Q: The target is the bacterial transcription elongation factor GreA: MDRIPITKEGYEKVKAELERLKKVERREVIKAIEEARGHGDLSENAEYDAAKERQGMIEARIAELESKMARFEVIDTSKLKGDKVVFGATVKIENLDTGEIKTYKIVGPDESDISKGYISIISPIARALVGKKVGDDVTVIAPNGEVEYEILEISFD

The starting minibinder is: SLRIVVEALKRVLREHPELYDAFMAEMEAALTPAQLKRFRGLGPDERVEFLYENEAELGGFFLSQAFNVMDQAR

This is the structural model for those sequences.
Amino acid sequence: MDRIPITKEGYEKVKAELERLKKVERREVIKAIEEARGHGDLSENAEYDAAKERQGMIEARIAELESKMARFEVIDTSKLKGDKVVFGATVKIENLDTGEIKTYKIVGPDESDISKGYISIISPIARALVGKKVGDDVTVIAPNGEVEYEILEISFD
Amino acid sequence: SLRIVVEALKRVLREHPELYDAFMAEMEAALTPAQLKRFRGLGPDERVEFLYENEAELGGFFLSQAFNVMDQAR
């Protein structure tokens, strides 16, 4: 069984979402199905079909999260130190072609959020960054071709 | 089964262009160069199927983002 790296914060968020799905969403959809069956007209057909689809979605998500919870490797990132990019590091990089500067935090696959600068450790850019130091040049294959970055800063929360 | 998730995702992405763009940006960032080359040659529904077929290599990232998209669509 493959382990899935995740931060402590990410683990708690997934755990809370799983609890919410089981205690709230699952119960609500069961009630919606029962209500749809109580209507004996055209509304029942469409309403019932929608509720059953929602139920399938909720159960699929619960099953997926329960499987992941058994495989999570929780990594405590609060005490990270060092001069190399590792899981949980925040990395400031410069695109050597454009001069653009971006800051990314390397997190688990279940915590990725590009809008917050959180990139998955399994992504090509994160894989290229791991093990590198400030001042290193890193080549990443991007949608528009190869991109070269320079690591400007590595920090830890 | 996970087929219901895949089909629901396709519908949501067709109905919400901004979610489509954000979702695809997230997926492209996680693909290898070889996967990306194939991916860019596919239409919208086929891209979803491609990601699902490669979920094991993505470490569960596809399904995580699929559920995130559907939550945002609510």
């Amino acid at each position: 069984m493959d382990r899935i790296p995740i931060t402590k914060e990410g683990y708690e968020k997934v755990k809370a979402e799983l609890e919410r799905l089981k205690k709230v969403e699952r119960r609500e959809v069961i009630k919606a199905i029962e209500e749809a069956r109580g209507h004996g007209d055209l509304s029942e057909n469409a309403e019932y079909d929608a509720a059953k689809e929602r139920q399938g979605m909720i159960e699929a998500r619960i099953a997926e999260l329960e499987s992941k919870m058994a495989r999570f490797e929780v990594i405590d990132t609060s005490k990270l130190k060092g001069d190399k990019v590792v899981f949980g590091a925040t990395v400031k990089i410069e695109n050597l072609d454009t001069g653009e500067i971006k800051t990314y935090k390397i997190v688990g696959p279940d915590e990725s959020d590009i809008s917050k600068g959180y990139i998955s450790i399994i992504s090509p850019i994160a894989r290229a960054l791991v093990g590198k130091k400030v001042g290193d040049d890193v080549t990443v294959i991007a949608p528009n071709g190869e991109v070269e970055y320079e690591i400007l800063e590595i920090s830890f929360d | 089964s996970l087929r219901i998730v895949v089909e629901a995702l396709k519908r949501v992405l067709r109905e919400h262009p901004e979610l489509y763009d954000a979702f695809m940006a997230e997926m492209e960032a996680a693909l290898t160069p070889a996967q990306l080359k194939r991916f860019r040659g596919l239409g919208p529904d086929e891209r979803v199927e491609f990601l699902y077929e490669n979920e094991a290599e993505l470490g569960g990232f596809f399904l995580s983002q699929a559920f995130n998209v559907m939550d945002q669509a609510r």

A: All structures and binding outcomes here are computer predictions, not measurements.

Q: The first mutant is F61Y/F67Y, both in binder helix 5. Phe61 rests against target Pro109 and Ser112, and Phe67 against target Ala60 and Arg61. Does the pair improve binding?

A: No, it makes predicted binding worse, and the mutant has no reliable bound structure. The added hydroxyls may be hard to accommodate, but neither mutation can be blamed individually.

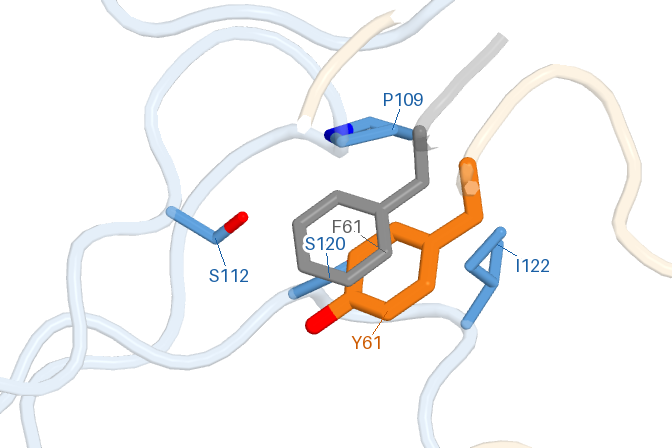
F61Y is shown with target Pro109, Ser112, Ser120 and Ile122, with the old side chain gray, the new one orange and target residues blue. Here and below, any dashes link polar atoms that lie close in one sampled model; some don't hold up in repeat predictions, and the text doesn't count them.

Q: Binder Glu26 hydrogen-bonds to target Ser112 and the Ile114 backbone, near Asp113. Binder Arg74 forms a salt bridge with target Glu25, near Arg20 and Arg54. How does E26L/R74E change affinity?

A: It is predicted to lower it, with no dependable placement on the target. Losing the hydrogen bonds and salt bridge may outweigh any relief from nearby like charges.

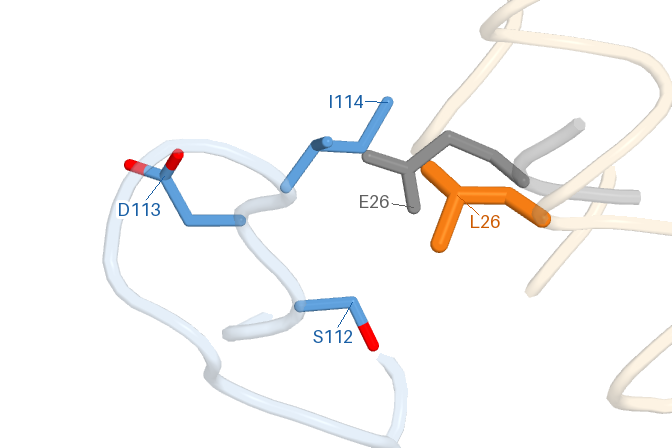
E26L is shown with target Ser112, Asp113 and Ile114.

Q: Binder Glu57 has no consistent target contact, while Phe67 meets target Ala60 and Arg61. Is E57D/F67H tolerated without loss of affinity?

A: No, predicted affinity drops and the binding geometry is uncertain. Histidine may be too polar to replace the phenyl ring, though aspartate could also weaken binder helix 4.

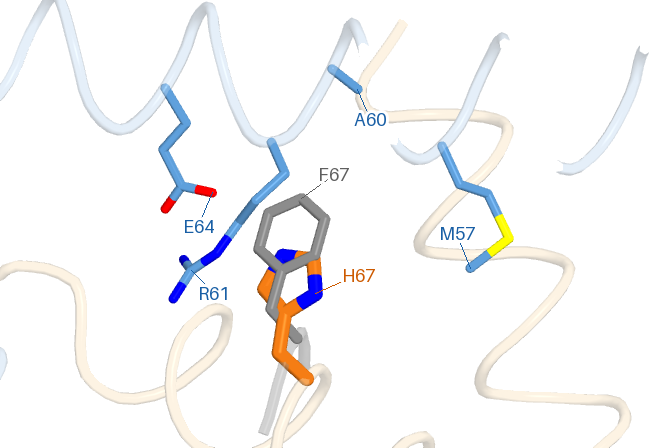
F67H is shown with target Met57, Ala60, Arg61 and Glu64.

Q: Binder Pro33 lies against target Ile141, and binder Ser64 hydrogen-bonds to target Lys68 and Asp110. Is P33M/S64L neutral for binding?

A: No, it is predicted to be detrimental, and no clear complex emerges. Leucine cannot make serine's side-chain hydrogen bonds, a plausible cost, but losing the proline may matter too.

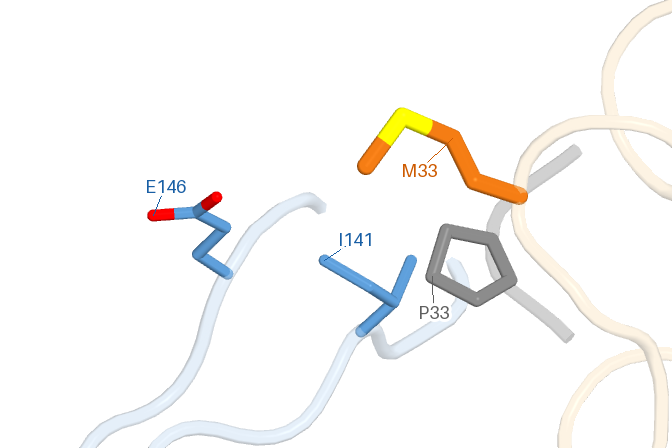
P33M is shown with target Ile141 and Glu146.

Q: Val5, in binder helix 1, touches target Met57. Does V5W improve binding?

A: No, modelled binding is worse, so the starting design remains the incumbent. The new contacts are unresolved, but tryptophan may be too bulky where binder Ala8 and Met70 also gather around that methionine.

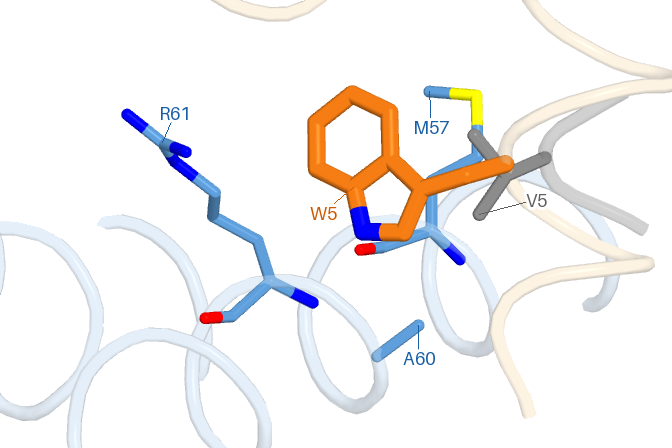
V5W is shown with target Met57, Ala60 and Arg61.

Q: Thr32, in a binder loop, grazes target Pro124 and Arg127, while binder Phe61 contacts target Pro109 and Ser112. How does T32I/F61Q change affinity?

A: It raises predicted affinity greatly, and this mutant becomes the incumbent. Ile32 only brushes target Pro124, and Gln61 retains contact with Pro109. Elsewhere, binder Ile4 now reaches target Met57, and binder Ala29 reaches target Ile114. A flexible, polar glutamine may suit this serine-bearing surface and let the binder settle better, but the gain belongs to the pair.

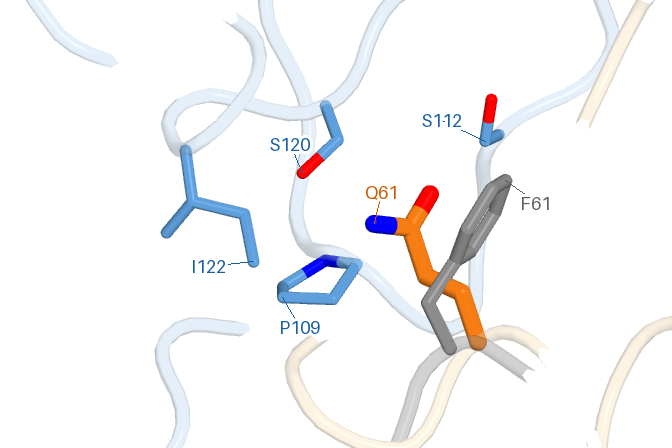
F61Q is shown with target Pro109, Ser112, Ser120 and Ile122.

Q: With T32I/F61Q carried forward, Leu58 in binder helix 4 makes only glancing contact with target Ile122. Is L58F tolerated?

A: No, much of the predicted affinity is lost, along with any well-defined docking. So faint a contact doesn't explain this; the ring might disturb the binder's own packing.

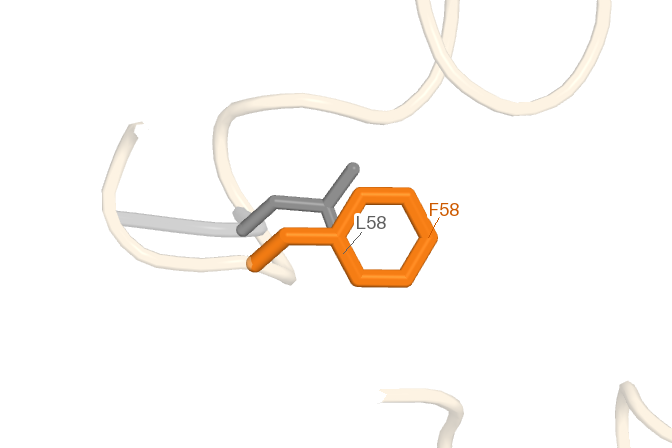
L58F is shown with no target residue close enough to draw.

Q: Binder Gln61 touches target Pro109, and binder Asp71 forms a salt bridge with target Arg61, near Glu17. Is Q61F/D71E a neutral change?

A: No, it is computed to be highly detrimental, leaving no trustworthy bound structure. Restoring phenylalanine may undo the earlier fit, or the longer acid may misalign the salt bridge.

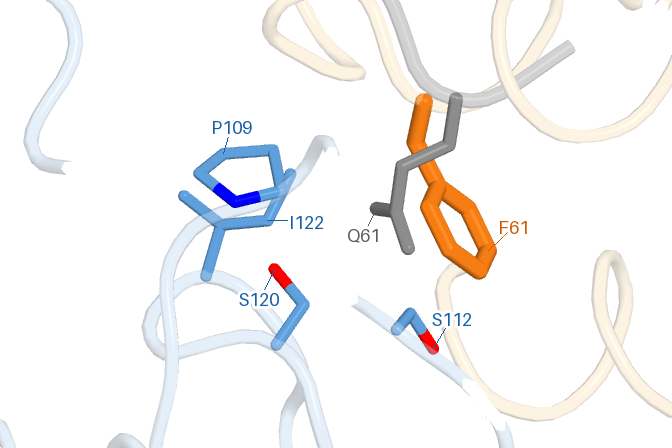
Q61F is shown with target Pro109, Ser112, Ser120 and Ile122.

Q: Does P33M alone, replacing the proline in binder helix 3 that meets target Ile141, improve binding?

A: No, predicted binding is far worse, and the binder's placement becomes unclear. With binder Ser64 intact, this loss belongs to position 33. A flexible methionine may fail to hold the local shape that proline's ring imposes.

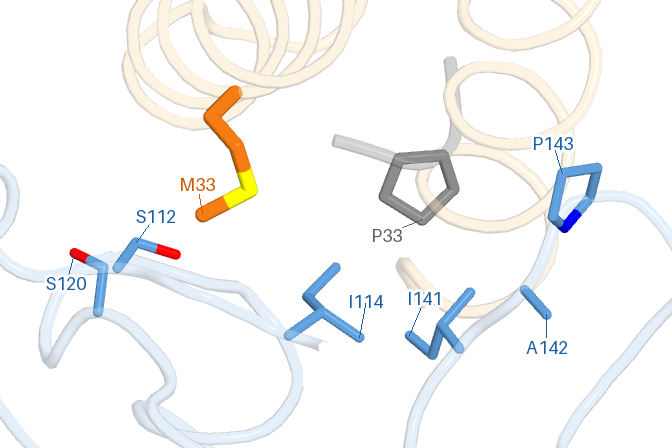
P33M is laid onto the earlier design's pose, with target residues including Ile141, Ala142 and Pro143.

Q: Gly59, in a binder loop, skims target Ile122. How does G59I change affinity?

A: It is expected to lower it sharply, with no settled binding mode. Glycine allows backbone angles that a branched residue resists, so isoleucine may distort the turn into helix 5.

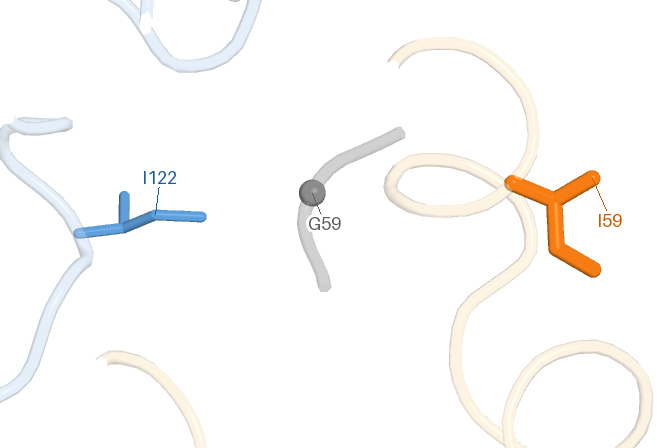
G59I is laid onto the earlier design's pose beside target Ile122.

Q: P33A puts a small side chain where binder Pro33 contacts target Ile141. Is it tolerated without loss of affinity?

A: No, predicted affinity falls steeply and the contacts cannot be assigned. Excess bulk therefore seems insufficient to explain this position's sensitivity; proline's shape or rigidity probably matters.

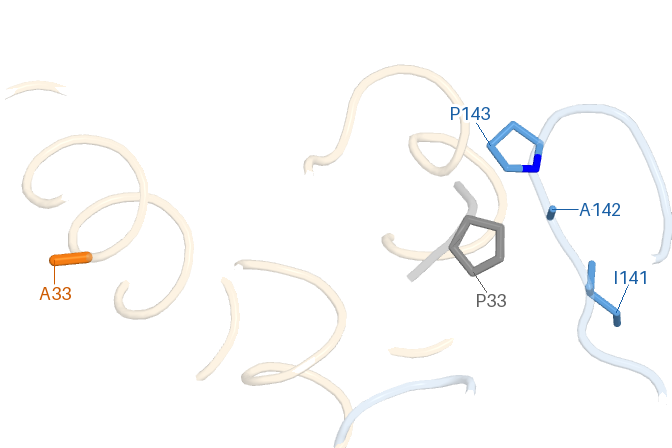
P33A is laid onto the earlier design's pose with target Ile141, Ala142 and Pro143.

Q: Is Q61Y, at the binder glutamine lying against target Pro109, neutral for binding?

A: No, it is strongly detrimental in the prediction, which yields no convincing complex. This single mutation supports the inference that the site prefers a slender polar side chain to an aromatic ring, even one carrying a hydroxyl.

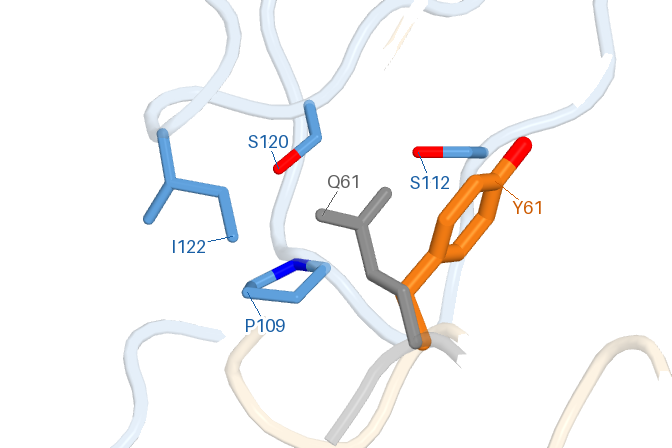
Q61Y is shown with target Pro109, Ser112, Ser120 and Ile122.

Q: Ala29, in binder helix 2, touches target Ile114. Does A29M improve binding?

A: Yes, predicted binding improves, and A29M joins T32I/F61Q in the incumbent. Met29 has the same partner, target Ile114. Its longer, flexible side chain probably covers that hydrophobic surface more fully than alanine's methyl group.

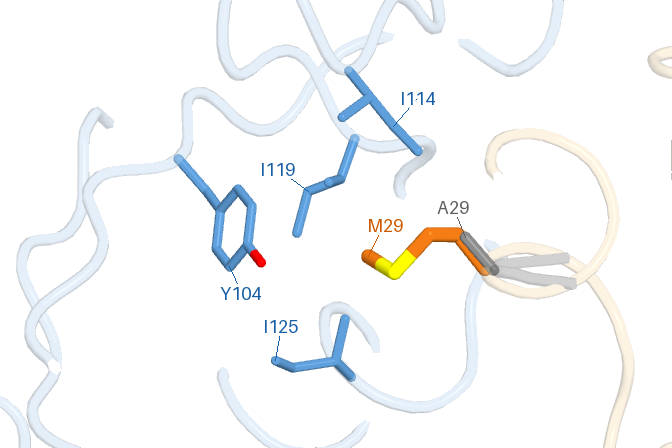
A29M is shown with target Tyr104, Ile114, Ile119 and Ile125.

Q: Binder Met29 now rests on target Ile114, and binder Glu55 sits near the like charge of target Glu64. How does M29W/E55S change affinity?

A: It lowers computed affinity. Trp29 reaches target Tyr104, Ile114, Ile119 and Ile125, while Ser55 has no regular partner. Binder Glu26 gains a hydrogen bond to the backbone of target Asp113, and binder Gln61 touches and hydrogen-bonds to target Ser112. These added contacts don't explain the decline, and a broader interface need not be a better one.

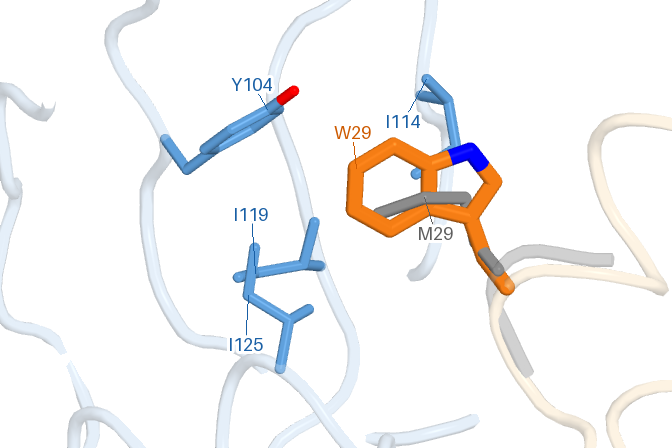
M29W is shown with target Tyr104, Ile114, Ile119 and Ile125.

Q: E55S alone removes the negative charge in binder helix 4 near target Glu64. Is it tolerated?

A: No, predicted affinity drops. Ser55 makes no lasting target contact, and binder Gln61 gains a hydrogen bond to target Ser120, so the contacts offer no clear cause. Serine may support the helix less well. The preceding loss thus cannot simply be pinned on tryptophan.

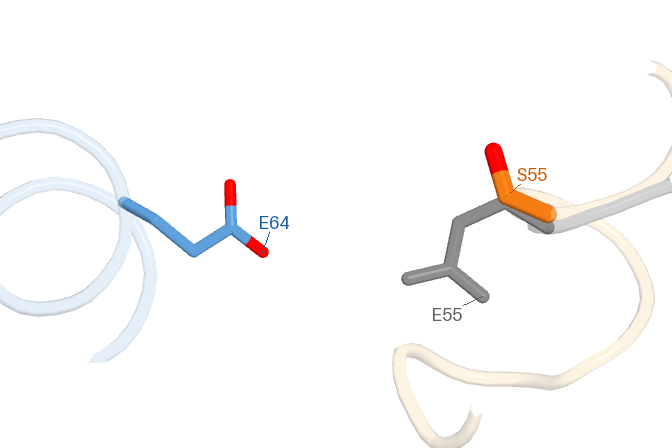
E55S is shown with target Glu64.

Q: Asp45, also in binder helix 4, has no persistent contact with the target. Is D45E a neutral change?

A: Yes, predicted binding is about the same, and the incumbent keeps Asp45. Glu45 finds no steady partner either. Preserving the charge away from the interface probably changes little.

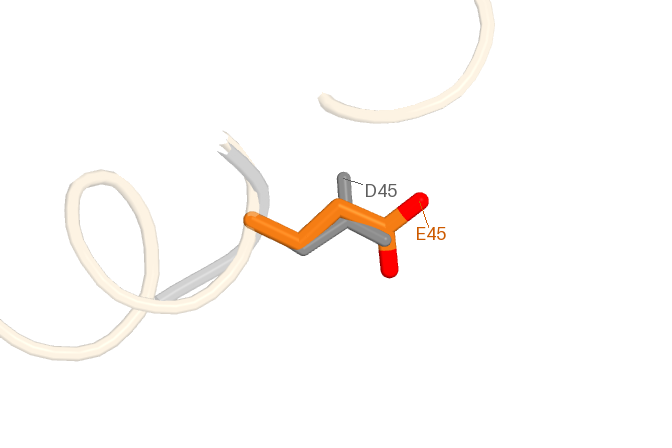
D45E is shown with no target residue near enough to draw.

Q: M29I offers target Ile114 a different hydrophobic partner in place of binder Met29. Does it improve binding?

A: No, it makes modelled binding much worse and leaves the docking uncertain. Isoleucine branches next to the backbone, unlike alanine, methionine or tryptophan, and may crowd this position.

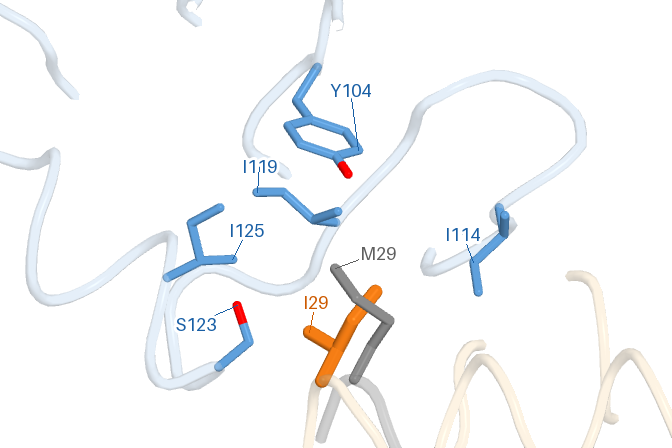
M29I is laid onto the earlier design's pose with target Tyr104, Ile114, Ile119, Ser123 and Ile125.

Q: P33W places a large aromatic ring where binder Pro33 meets target Ile141. How does it change affinity?

A: It is predicted to lower it greatly, with no reliable arrangement of the two chains. Small, flexible and aromatic replacements all fare poorly, suggesting a need for proline itself.

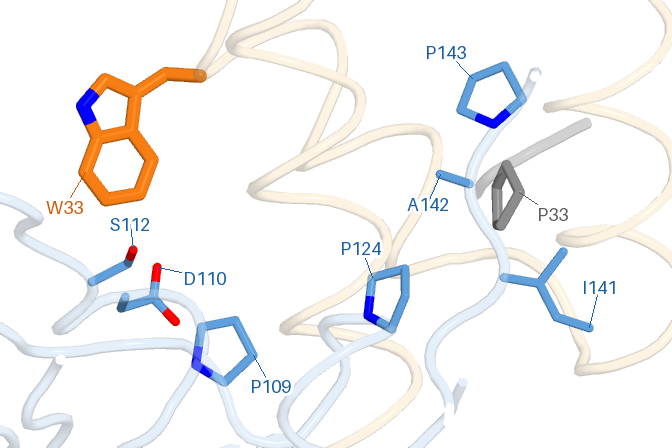
P33W is laid onto the earlier design's pose, with target residues including Pro124, Ile141 and Pro143.

Q: In the incumbent, Glu57 lightly brushes target Ile122, and Phe67 leans on target Arg61. Is E57A/F67L tolerated without loss of affinity?

A: No, the predicted loss is large, and the interface is unresolved. Leucine lacks the flat face that can lie along arginine, which may contribute, but its effect cannot be separated from that of E57A.

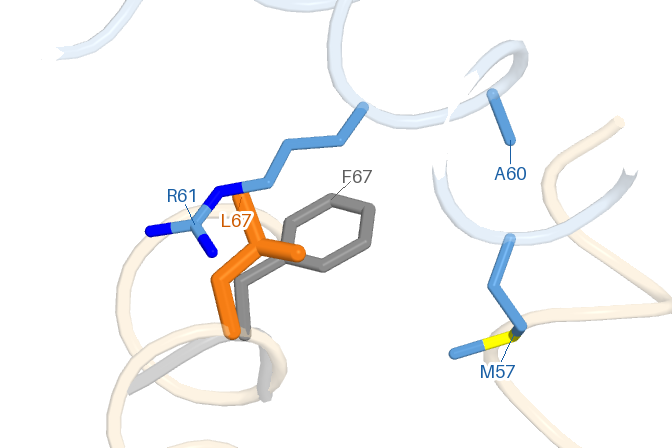
F67L is laid onto the earlier design's pose with target Met57, Ala60 and Arg61.

Q: Which design is best overall?

A: The A29M/T32I/F61Q mutant, which has a confidently modelled interface and is predicted to bind far better than the start: SLRIVVEALKRVLREHPELYDAFMAEMEMALIPAQLKRFRGLGPDERVEFLYENEAELGGQFLSQAFNVMDQAR

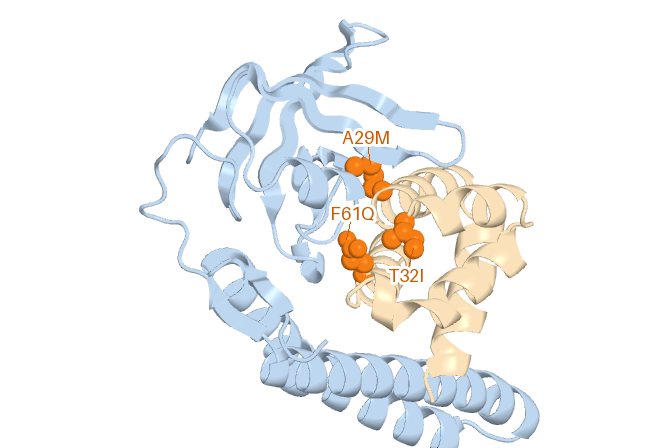
The final complex is shown with the target pale blue, the binder pale orange and the side chains that differ from the start as orange spheres.

Q: What does this target want from a binder?

A: The predictions favor hydrophobic cover at several sites. Binder Ile4, Val5, Ala8 and Met70 surround target Met57, and an unbranched Met29 covers target Ile114. Binder Pro33 and Leu36 meet target Ile141 and Pro143, while binder Leu63 and Phe67 lie along target Glu64 and Arg61.

Around target Pro109 to Ser112, they favor polar side chains. Binder Gln61, introduced together with Ile32, sits against Pro109. Binder Glu26 and Gln65 hydrogen-bond to target Ser112, and binder Ser64 to target Lys68 and Asp110. Salt bridges join binder Arg11 to target Glu53 and binder Asp71 to target Arg61, though their individual worth is untested.

On the binder, the single mutations argue against replacing Pro33, and against tryptophan at 5, isoleucine at 29 or 59, phenylalanine at 58 and tyrosine at 61. The case for keeping Phe67 rests only on double mutants. The predictions also favor Glu55 over serine despite the nearby like charge, so an apparent repulsion is not reason enough to remove a residue.